Target, a YCII-related domain-containing protein: MKNIFIAVLTYKKSLEEVSKFRPEHLDFLETYYKSGKFIVSGRQTPPEGGIIIANNVTREELESILKEDPFYKNELADFKILEFTPAKYAEEFEKFVK

Starting antibody Fv: VH: EVQLVQSGAEVKKPGESLKISCKGSGYDFENYYIAWVRQMPGKGLEWMGMIDVGFPYARYSPSFQGQVTISADKSITTAYLQWSSLKASDTAMYYCARNSDQMRGGYDYWGQGTLVTVSS VL: DIVMTQTPLSSPVTLGQPASISCRSSQSLLNKYGNTYLSWLQQRPGQPPRLLIYKVSNRFSGVPDRFSGSGAGTDFTLKISRVEAEDVGVYYCMQAKQYPNTFGGGTKVEIK

In silico complex, binder last:
């Protein structure tokens, strides 16, 4: 049973400034989708920040990975990590928890 | 069943304003980009700009910056391209096209086009 | 801006024979993260453009397997293994490495 991590990003600069770095942020995400460490990501509604959901990492490893994010490097967002053990999940989600 | 349906053809005179629309259906509109692409008669495709509907935030090709405004209304799942003062050189076919973060650069669905004719 | 140059301008092809379209970019489309955002579009006469290929070689859903994309860096190719009558139209490459996205000038494929 793998723990799931949720990185909650909260923007601390204007959406205009954030938008300038979004292409580079998406390329950063692609790196960790390819390695199987990121499961899903998206913009919050309302767009006050973003969410990245990860597994196949330790908490310490994820903290290091998130420092590579252009949004971290350019001080565009604050990052908070939540961690949980999946207790119940949809059938199709099983591949991320076992 | 993803569709982009554009407003109908327009015949205008130089100096007039115009706002054309692109209505999306069959998908979660605010999670996608809408780009506008110009095709002058007998010519190739030109990327005019796009809007990140979820913010929103519009960005423009330098050739079109200050010439047009791109906007969206999420409540009616519609993107817009608008001119404050048309020129004869704006005569063209205008397409809207959808893109996403998942398929960067893969404009997977296109509107049918809006023909804009600007003549004296 | 990244300039995209297509050759040939026109490609008359015998029905059932292969076609090959070249696209060259003014700078490498490989970004510093190892991604290459090069797409191919088809525009049939009187129709809007249609996506064929994205990220160099990924065939979009519903696109026949006679279409294939390849290349790297600055040089890219779209191949049609056996041209069919419905393949008549203009083909465009497009880069999405950076803004503005830019198109090639187009290649007209026609049956001779």
């Amino acid at each position: 049973m793998k723990n799931i991590f949720i990185a909650v990003l909260t923007y601390k600069k204007s959406l205009e400034e954030v938008s300038k770095f979004r292409p580079e942020h998406l390329d950063f995400l692609e790196t960790y989708y390819k390695s199987g460490k990121f499961i899903v990501s998206g913009r919050q509604t309302p767009p006050e920040g973003g969410i990245i959901i990860a597994n196949n990492v330790t908490r310490e490893e994820l903290e290091s990975i998130l420092k590579e994010d252009p949004f971290y490097k350019n001080e565009l967002a604050d990052f908070k990590i939540l961690e949980f053990t999946p207790a119940k999940y949809a059938e199709e989600f099983e591949k991320f928890v076992k | 069943e993803v569709q982009l349906v554009q407003s109908g053809a327009e015949v205008k005179k130089p100096g007039e304003s115009l706002k054309i629309s692109c209505k999306g259906s069959g998908y979660d509109f605010e999670n996608y980009y809408i780009a506008w692409v110009r095709q002058m008669p007998g010519k190739g495709l030109e990327w005019m700009g796009m809007i990140d509907v979820g913010f929103p935030y519009a960005r423009y090709s330098p050739s079109f910056q200050g010439q047009v405004t791109i906007s969206a209304d999420k409540s009616i799942t519609t993107a817009y391209l608008q001119w404050s003062s048309l020129k004869a050189s704006d005569t063209a076919m205008y397409y809207c096209a959808r893109n996403s973060d998942q398929m960067r650069g893969g404009y997977d669905y296109w509107g049918q086009g809006t023909l804009v004719t600007v003549s004296s | 801006d990244i300039v995209m140059t297509q050759t040939p301008l026109s490609s008359p092809v015998t029905l059932g024979q292969p076609a090959s379209i070249s696209c060259r970019s003014s700078q490498s489309l490989l970004n510093k993260y190892g991604n290459t955002y090069l797409s191919w579009l088809q525009q049939r006469p009187g129709q809007p453009p249609r996506l064929l290929i994205y990220k160099v070689s990924n065939r979009f859903s519903g696109v026949p397997d006679r279409f294939s994309g390849s290349g790297a860096g600055t040089d890219f190719t779209l191949k049609i293994s056996r041209v069919e009558a419905e393949d008549v139209g203009v083909y465009y490459c497009m880069q999405a490495k950076q803004y503005p996205n830019t198109f090639g000038g187009g290649t007209k494929v026609e049956i001779k």

The site is mostly helical. Target Leu15, Ser19 and Arg22, together with strand residue Arg43, face the heavy-chain loops, while the acidic Glu24 and Asp27 face light-chain CDR-L1. Numbering is sequential along each chain. All structures and binding effects here are computed predictions, not measurements. Each variant is compared with the reference, the best design so far, which is initially the starting Fv.

## Variant 1

Heavy-chain Y57R + light-chain K32N is predicted to weaken binding. In the reference, heavy-chain Tyr57 rests against target Glu16 and Ser19, and light-chain Lys32 forms a salt bridge with target Glu24. The variant cannot be placed reliably, so its contacts are unknown, although a neutral asparagine cannot keep that charge pair.

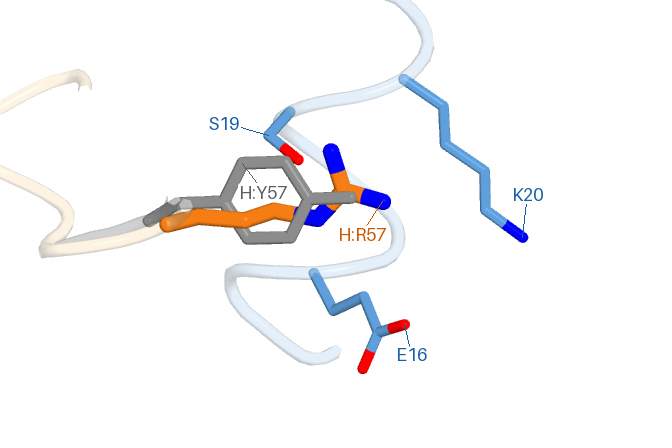
Heavy-chain Y57R, with the old side chain gray, the new one orange, and target Glu16, Ser19 and Lys20 blue. Throughout, dashed lines are the polar contacts of just the one model drawn; the description keeps to bonds found in a majority of the models.

## Variant 2

Light-chain N35K + Y37N likely makes the Fv a much looser binder than the reference. Light-chain Asn35 and Tyr37 both hydrogen-bond to target Asp27, and Asn35 also bonds to target Lys34. No dependable structure emerges for the variant. Asparagine may be too short to stand in for tyrosine, and the new lysine may be repelled by target Lys34.

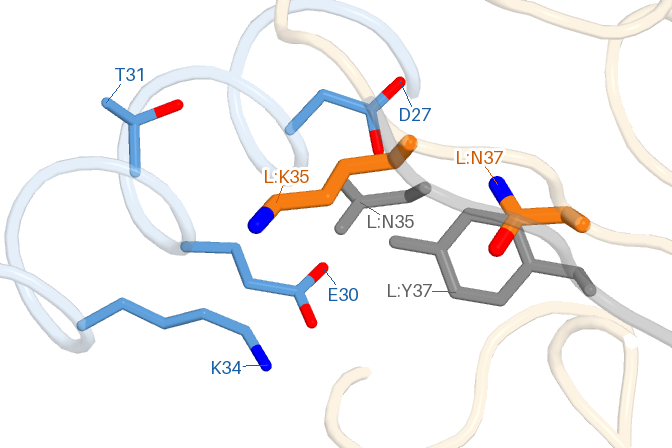
Light-chain N35K + Y37N with target Asp27, Glu30, Thr31 and Lys34.

## Variant 3

Should heavy-chain F55Y + light-chain N35V be adopted, the target is expected to be held more tightly. In CDR-H2, Tyr55 keeps the phenylalanine's packing against target Leu15, Ser19, Arg43 and Pro47 and adds a hydrogen bond to target Tyr11. Light-chain Val35 trades the asparagine's hydrogen bonds for packing against target Glu30.

Elsewhere, light-chain Tyr37 and Tyr99 settle against target Asp27 and Pro23, respectively. Either replacement could account for the gain, and both carry forward into the new reference.

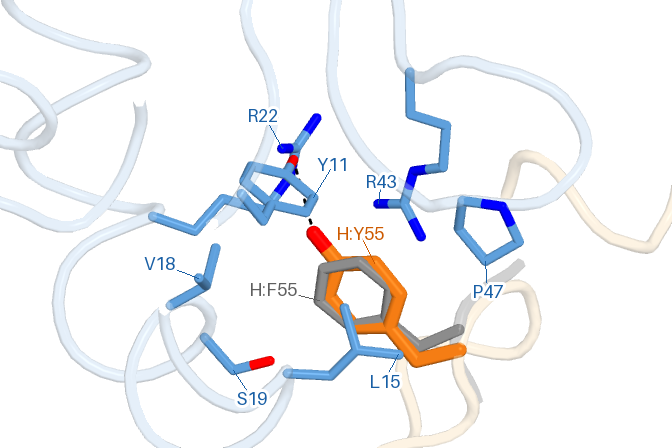
Heavy-chain F55Y with target Tyr11, Leu15, Ser19, Arg43 and Pro47.

## Variant 4

Checked in silico, light-chain Y33W + Y99L looks like a large downgrade. Light-chain Tyr33 lies against target Asp27 and Phe28, and tryptophan extends that contact to Glu24 and Pro70. In CDR-L3, Leu99 loses the tyrosine's hold on target Pro23. The broader ring contact does not rescue the pair, and the cost cannot be assigned to either replacement alone.

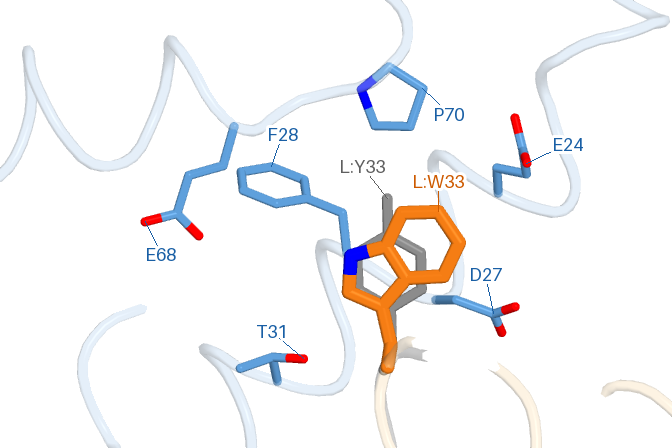
Light-chain Y33W with target Glu24, Asp27, Phe28 and Pro70.

## Variant 5

The modelled effect of light-chain Y33F + Y99L is to weaken binding greatly. Phenylalanine still meets target Asp27 and Phe28, but Leu99 again makes no lasting contact. Heavy-chain Arg59 loses its bond to the target Ser19 backbone, and light-chain Lys32 its salt bridge to target Glu24, although heavy-chain Asp52 and Tyr55 gain contacts with target Arg22. Y99L, shared with variant 4, is a plausible cause but is not isolated.

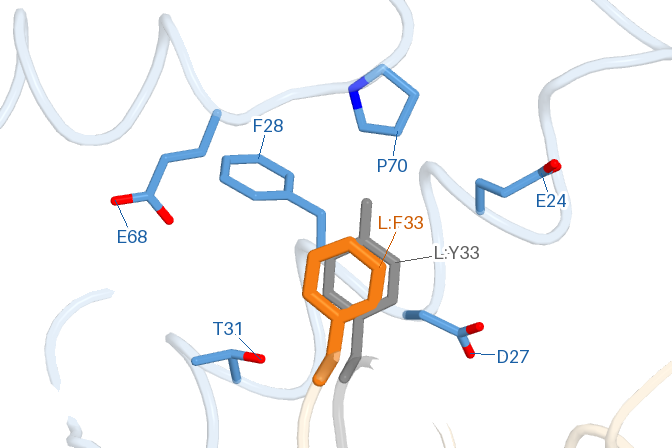
Light-chain Y33F with target Glu24, Asp27 and Phe28.

## Variant 6

Heavy-chain Y33F + D101E likely gives a far looser binder. In the reference, target Arg22 receives a hydrogen bond from heavy-chain Tyr33 and a salt bridge from heavy-chain Asp101. Both new side chains lean on target Arg22 and Leu26, and glutamate keeps the bridge, but phenylalanine has no hydroxyl for the hydrogen bond. That loss, or the longer acid, may spoil the fit despite new polar contacts nearby.

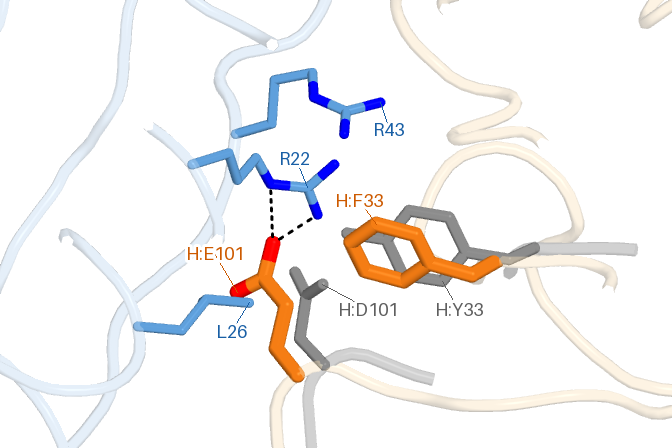
Heavy-chain Y33F + D101E with target Arg22, Leu26 and Arg43.

## Variant 7

With heavy-chain G54E + Y55E, the target is predicted to be held much more weakly. Heavy-chain Gly54 only grazes target Arg43 and Pro47, while Tyr55 covers the patch around target Leu15. The variant has no trustworthy placement. Adjacent carboxylates are probably costly to bury on this partly nonpolar surface, even with arginine close by.

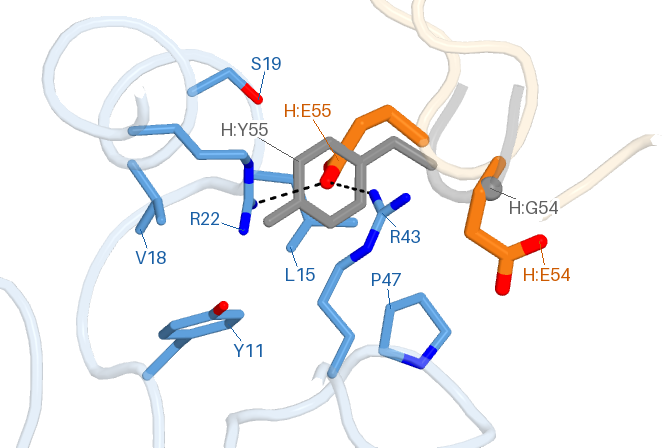
Heavy-chain G54E + Y55E with target Tyr11, Leu15, Arg43 and Pro47.

## Variant 8

In silico, heavy-chain R104Y + light-chain Y99P looks like a wash, so the reference stays. In CDR-H3, Arg104 bonds to the target Pro23 backbone and pairs with target Asp27, whereas tyrosine lies against Pro23 and Leu26. Light-chain Pro99 gives up contact with target Pro23, and heavy-chain Tyr55 picks up target Arg22. The new packing may offset the losses.

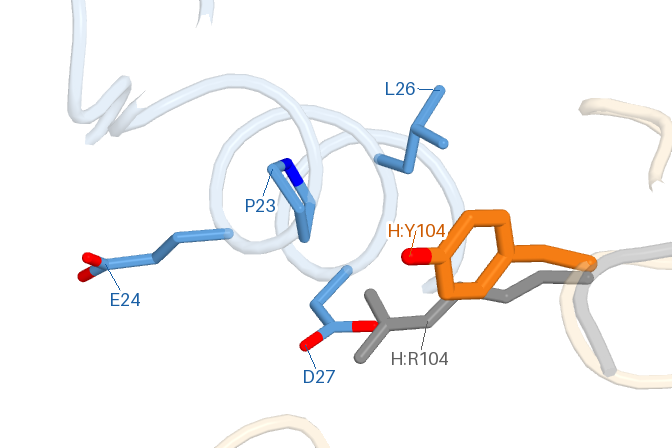
Heavy-chain R104Y with target Pro23, Glu24, Leu26 and Asp27.

## Variant 9

What heavy-chain Y57R + light-chain V35K does to predicted binding is weaken it sharply. The pair removes the tyrosine lying on target Glu16 and Ser19 and the valine touching target Glu30, and no reliable complex results. Both new residues also appear in earlier weakened variants, suggesting that a nearby acid is not enough to make a positive charge fit.

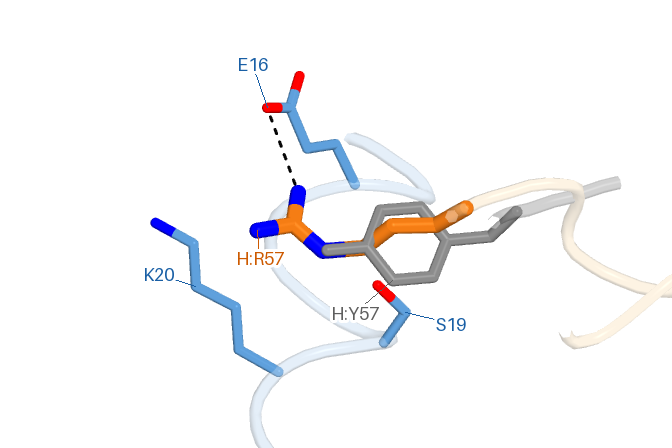
Heavy-chain Y57R with target Glu16, Ser19 and Lys20.

## Variant 10

Heavy-chain Y55M + light-chain V35L likely makes the Fv a tighter binder than the reference. Heavy-chain Met55 gives up the bond to target Tyr11 and the contact with Pro47, but keeps Leu15, Ser19 and Arg43 and reaches Val18. Light-chain Leu35 touches target Asp27 as well as Glu30, and light-chain Tyr33 gains target Thr31.

The flexible methionine and longer leucine may follow the surface more closely, though their contributions cannot be separated. Both carry forward into the new reference.

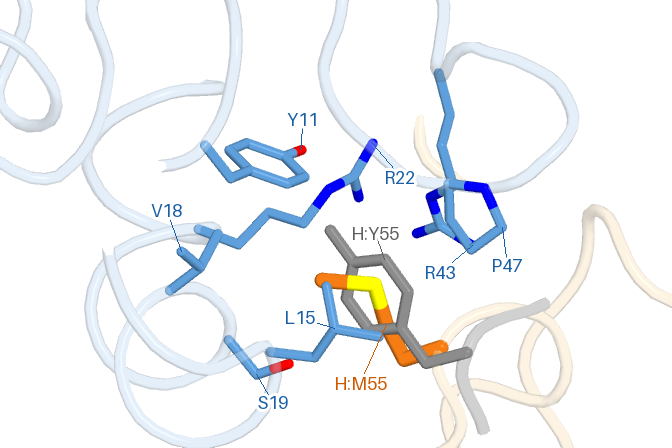
Heavy-chain Y55M with target Tyr11, Leu15, Val18, Ser19 and Arg43.

## Variant 11

Should heavy-chain D52S + light-chain Y33H be adopted, a much weaker hold is expected. Heavy-chain Asp52 forms a salt bridge with target Arg43, and light-chain Tyr33 hydrogen-bonds to target Glu24 while lying across Asp27, Phe28 and Thr31. The variant's binding geometry is uncertain. Serine lacks the charge and histidine offers a smaller ring, and either could matter.

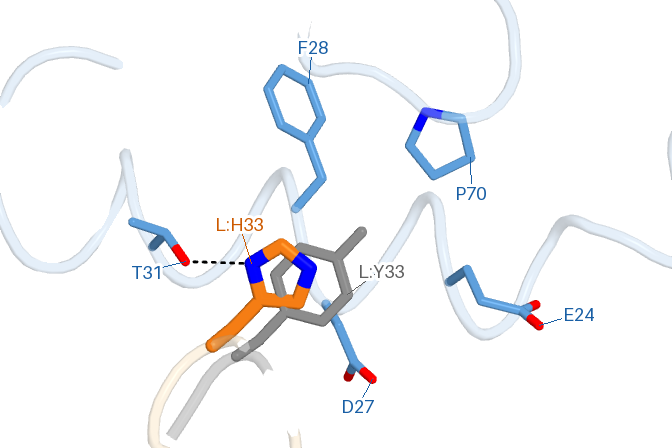
Light-chain Y33H with target Glu24, Asp27, Phe28 and Thr31.

## Variant 12

Checked computationally, heavy-chain M55F + D101F looks like a major downgrade. Heavy-chain Phe55 keeps the methionine's partners and adds target Arg22. Phe101 touches target Arg22 and Leu26 but cannot replace the aspartate's salt bridge, and heavy-chain Tyr33 also loses its bond to Arg22. Stripping polar partners from that arginine is a likely cost.

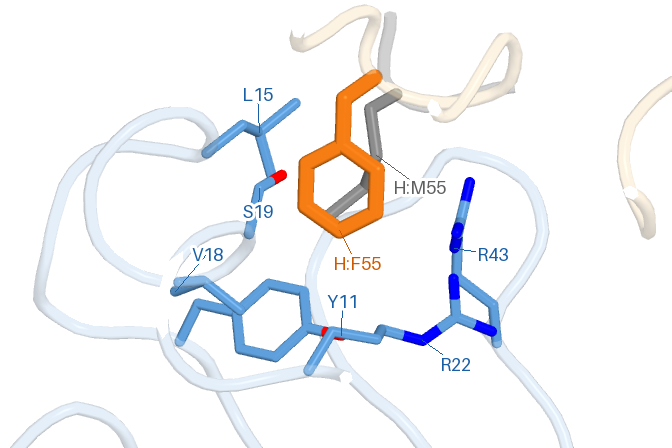
Heavy-chain M55F with target Leu15, Val18, Ser19, Arg22 and Arg43.

## Variant 13

Heavy-chain R104H + light-chain Y37K is computed to weaken binding severely. Histidine touches target Glu30 in place of the arginine's bonds to Pro23 and Asp27. Lysine forms a salt bridge with target Asp27, replacing the tyrosine's hydrogen bond and packing, while light-chain Lys55 loses its bridge to target Glu30. The new charge pair apparently cannot make up for the disrupted network.

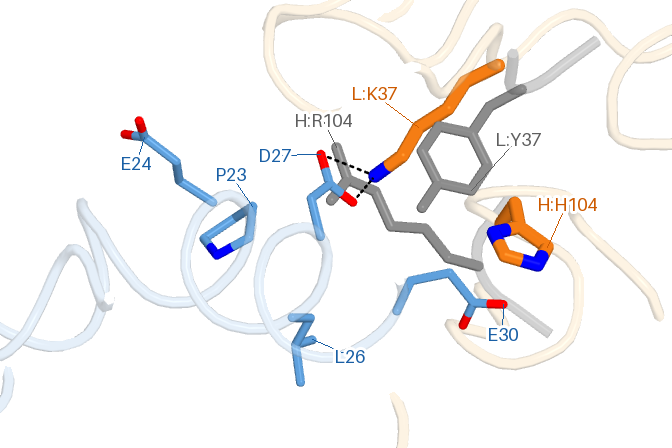
Heavy-chain R104H + light-chain Y37K with target Pro23, Asp27 and Glu30.

## Variant 14

Light-chain N31Y + L35H likely produces a much looser binder. In the reference, light-chain Asn31 hydrogen-bonds to target Asp27, and Leu35 sits against target Asp27 and Glu30. Modelling finds no convincing arrangement for the variant, so crowding by the new rings around Asp27 is only a possibility.

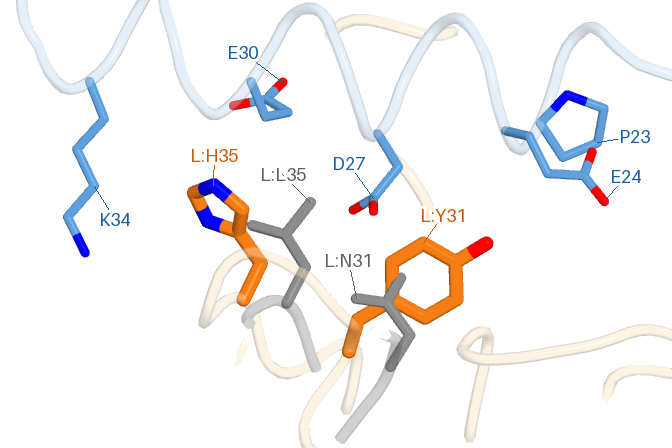
Light-chain N31Y + L35H with target Glu24, Asp27, Glu30 and Lys34.

## Variant 15

With heavy-chain E30A + R104G, the target is expected to be held far more weakly. Heavy-chain Glu30 hardly reaches target Arg43, and alanine there makes a backbone hydrogen bond to it. Gly104 loses the arginine's contacts with target Pro23 and Asp27, and heavy-chain Met55 slips off target Val18, Ser19 and Arg43. Unlike the tyrosine of variant 8, glycine offers no packing in exchange, which may explain the difference.

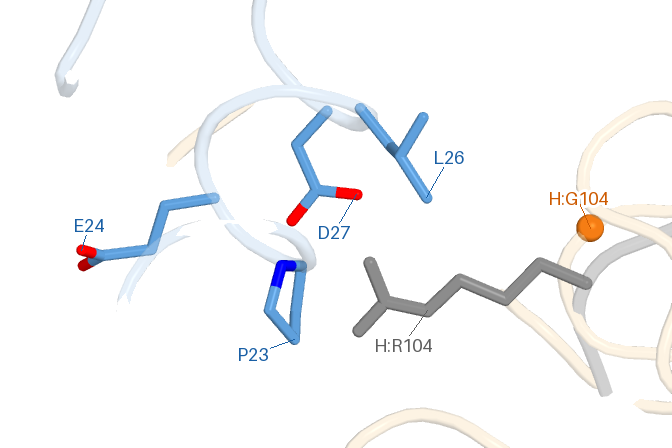
Heavy-chain R104G with target Pro23, Glu24, Leu26 and Asp27.

## Variant 16

In silico, light-chain N31H + L35Q looks like a steep downgrade. Histidine keeps a hydrogen bond to target Asp27, and glutamine bonds to target Glu30 while dropping the leucine's contact with Asp27. Light-chain Tyr37, however, lets go of Asp27, and heavy-chain Arg104 loses its bond to the target Pro23 backbone. The new side chains seem to fit at their neighbours' expense.

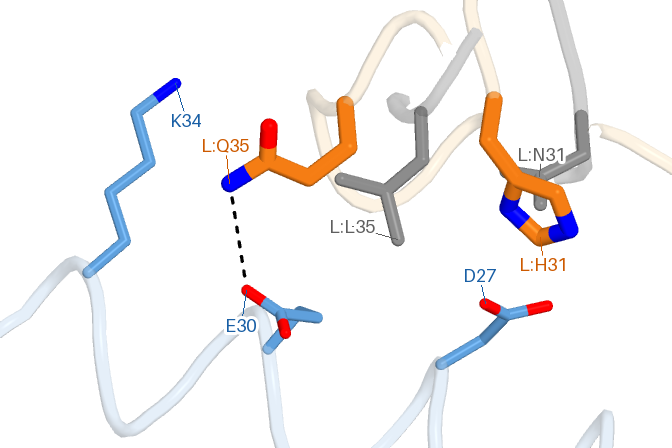
Light-chain N31H + L35Q with target Asp27, Glu30 and Lys34.

## Variant 17

The predicted effect of light-chain Y33L + L35F is to weaken binding. Light-chain Leu33 retains only target Asp27, losing the tyrosine's reach to Glu24, Phe28 and Thr31. Phe35 keeps the leucine's partners, target Asp27 and Glu30. The smaller footprint of Leu33 may be responsible, though heavy-chain Met55 and light-chain Tyr37 also lose packing.

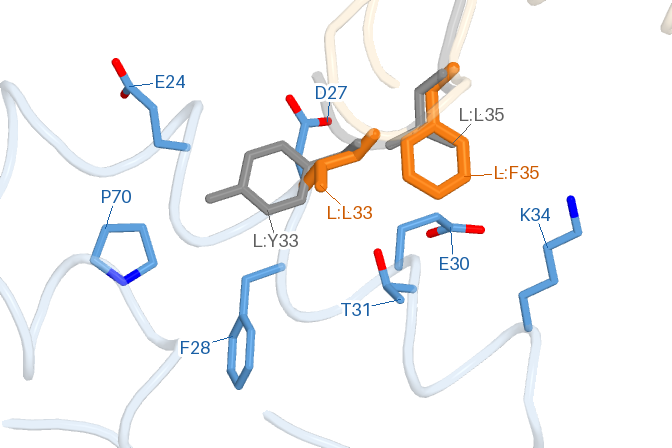
Light-chain Y33L + L35F with target Glu24, Asp27, Phe28, Glu30 and Thr31.

## Variant 18

Heavy-chain M55F + light-chain K32Y likely leaves the Fv a far looser binder. Phenylalanine touches target Leu15, Arg43 and Pro47 but misses the methionine's Val18 and Ser19. Light-chain Tyr32 finds no stable partner, whereas lysine pairs with target Glu24, and light-chain Tyr33 leaves target Thr31. The lost salt bridge and altered packing may both contribute.

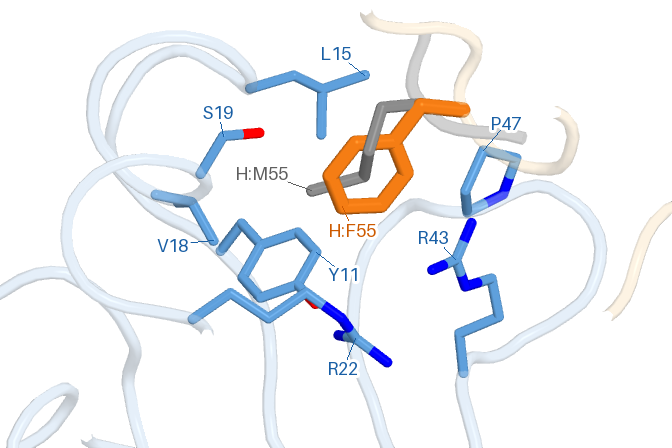
Heavy-chain M55F with target Leu15, Val18, Ser19, Arg43 and Pro47.

## The final design

The best design overall is variant 10: VH: EVQLVQSGAEVKKPGESLKISCKGSGYDFENYYIAWVRQMPGKGLEWMGMIDVGMPYARYSPSFQGQVTISADKSITTAYLQWSSLKASDTAMYYCARNSDQMRGGYDYWGQGTLVTVSS VL: DIVMTQTPLSSPVTLGQPASISCRSSQSLLNKYGLTYLSWLQQRPGQPPRLLIYKVSNRFSGVPDRFSGSGAGTDFTLKISRVEAEDVGVYYCMQAKQYPNTFGGGTKVEIK

Relative to the start, it carries heavy-chain F55M + light-chain N35L and is predicted to bind much better. Confidence in its modelled interface is moderate.

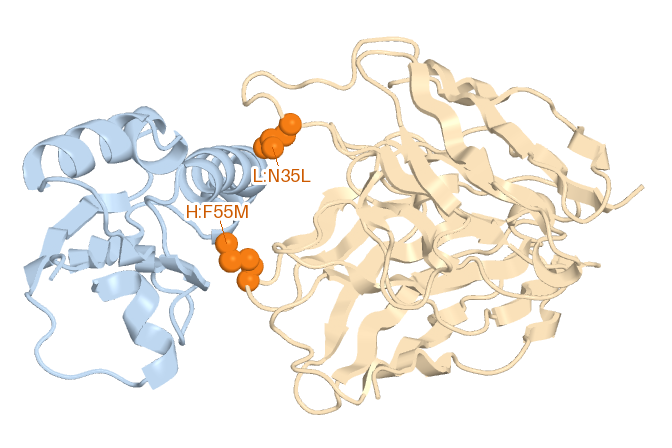
The whole final complex, with the target pale blue, the binder pale orange, and the side chains that differ from the start as orange spheres.

## What this target wants

The predictions favor hydrophobic packing around a preserved polar network, although paired replacements leave each position's preference an inference. Heavy-chain position 55 suits a flexible methionine against target Leu15, Val18 and Ser19. Light-chain position 35 suits an aliphatic residue such as leucine, even beside target Asp27 and Glu30.

For target Arg22 and Arg43, the models favor keeping the hydroxyl of heavy-chain Tyr33 and the short acids of heavy-chain Asp101 and Asp52. Target Asp27 is best served by light-chain Asn31 and Tyr37 with heavy-chain Arg104, where tyrosine is tolerated alongside light-chain Y99P. Light-chain Lys32 supplies the charge for target Glu24, while light-chain Tyr33 and heavy-chain Tyr57 lay aromatic rings along the helical surface.

The predictions disfavor acids at heavy-chain 54 and 55, arginine at heavy-chain 57, and glycine or histidine at heavy-chain 104. Among light-chain positions, they argue against rings at 31, polar or charged replacements at 35, and leucine at 99. A new contact seldom improves predicted binding when it comes with a disturbed network around target Arg22 or Asp27.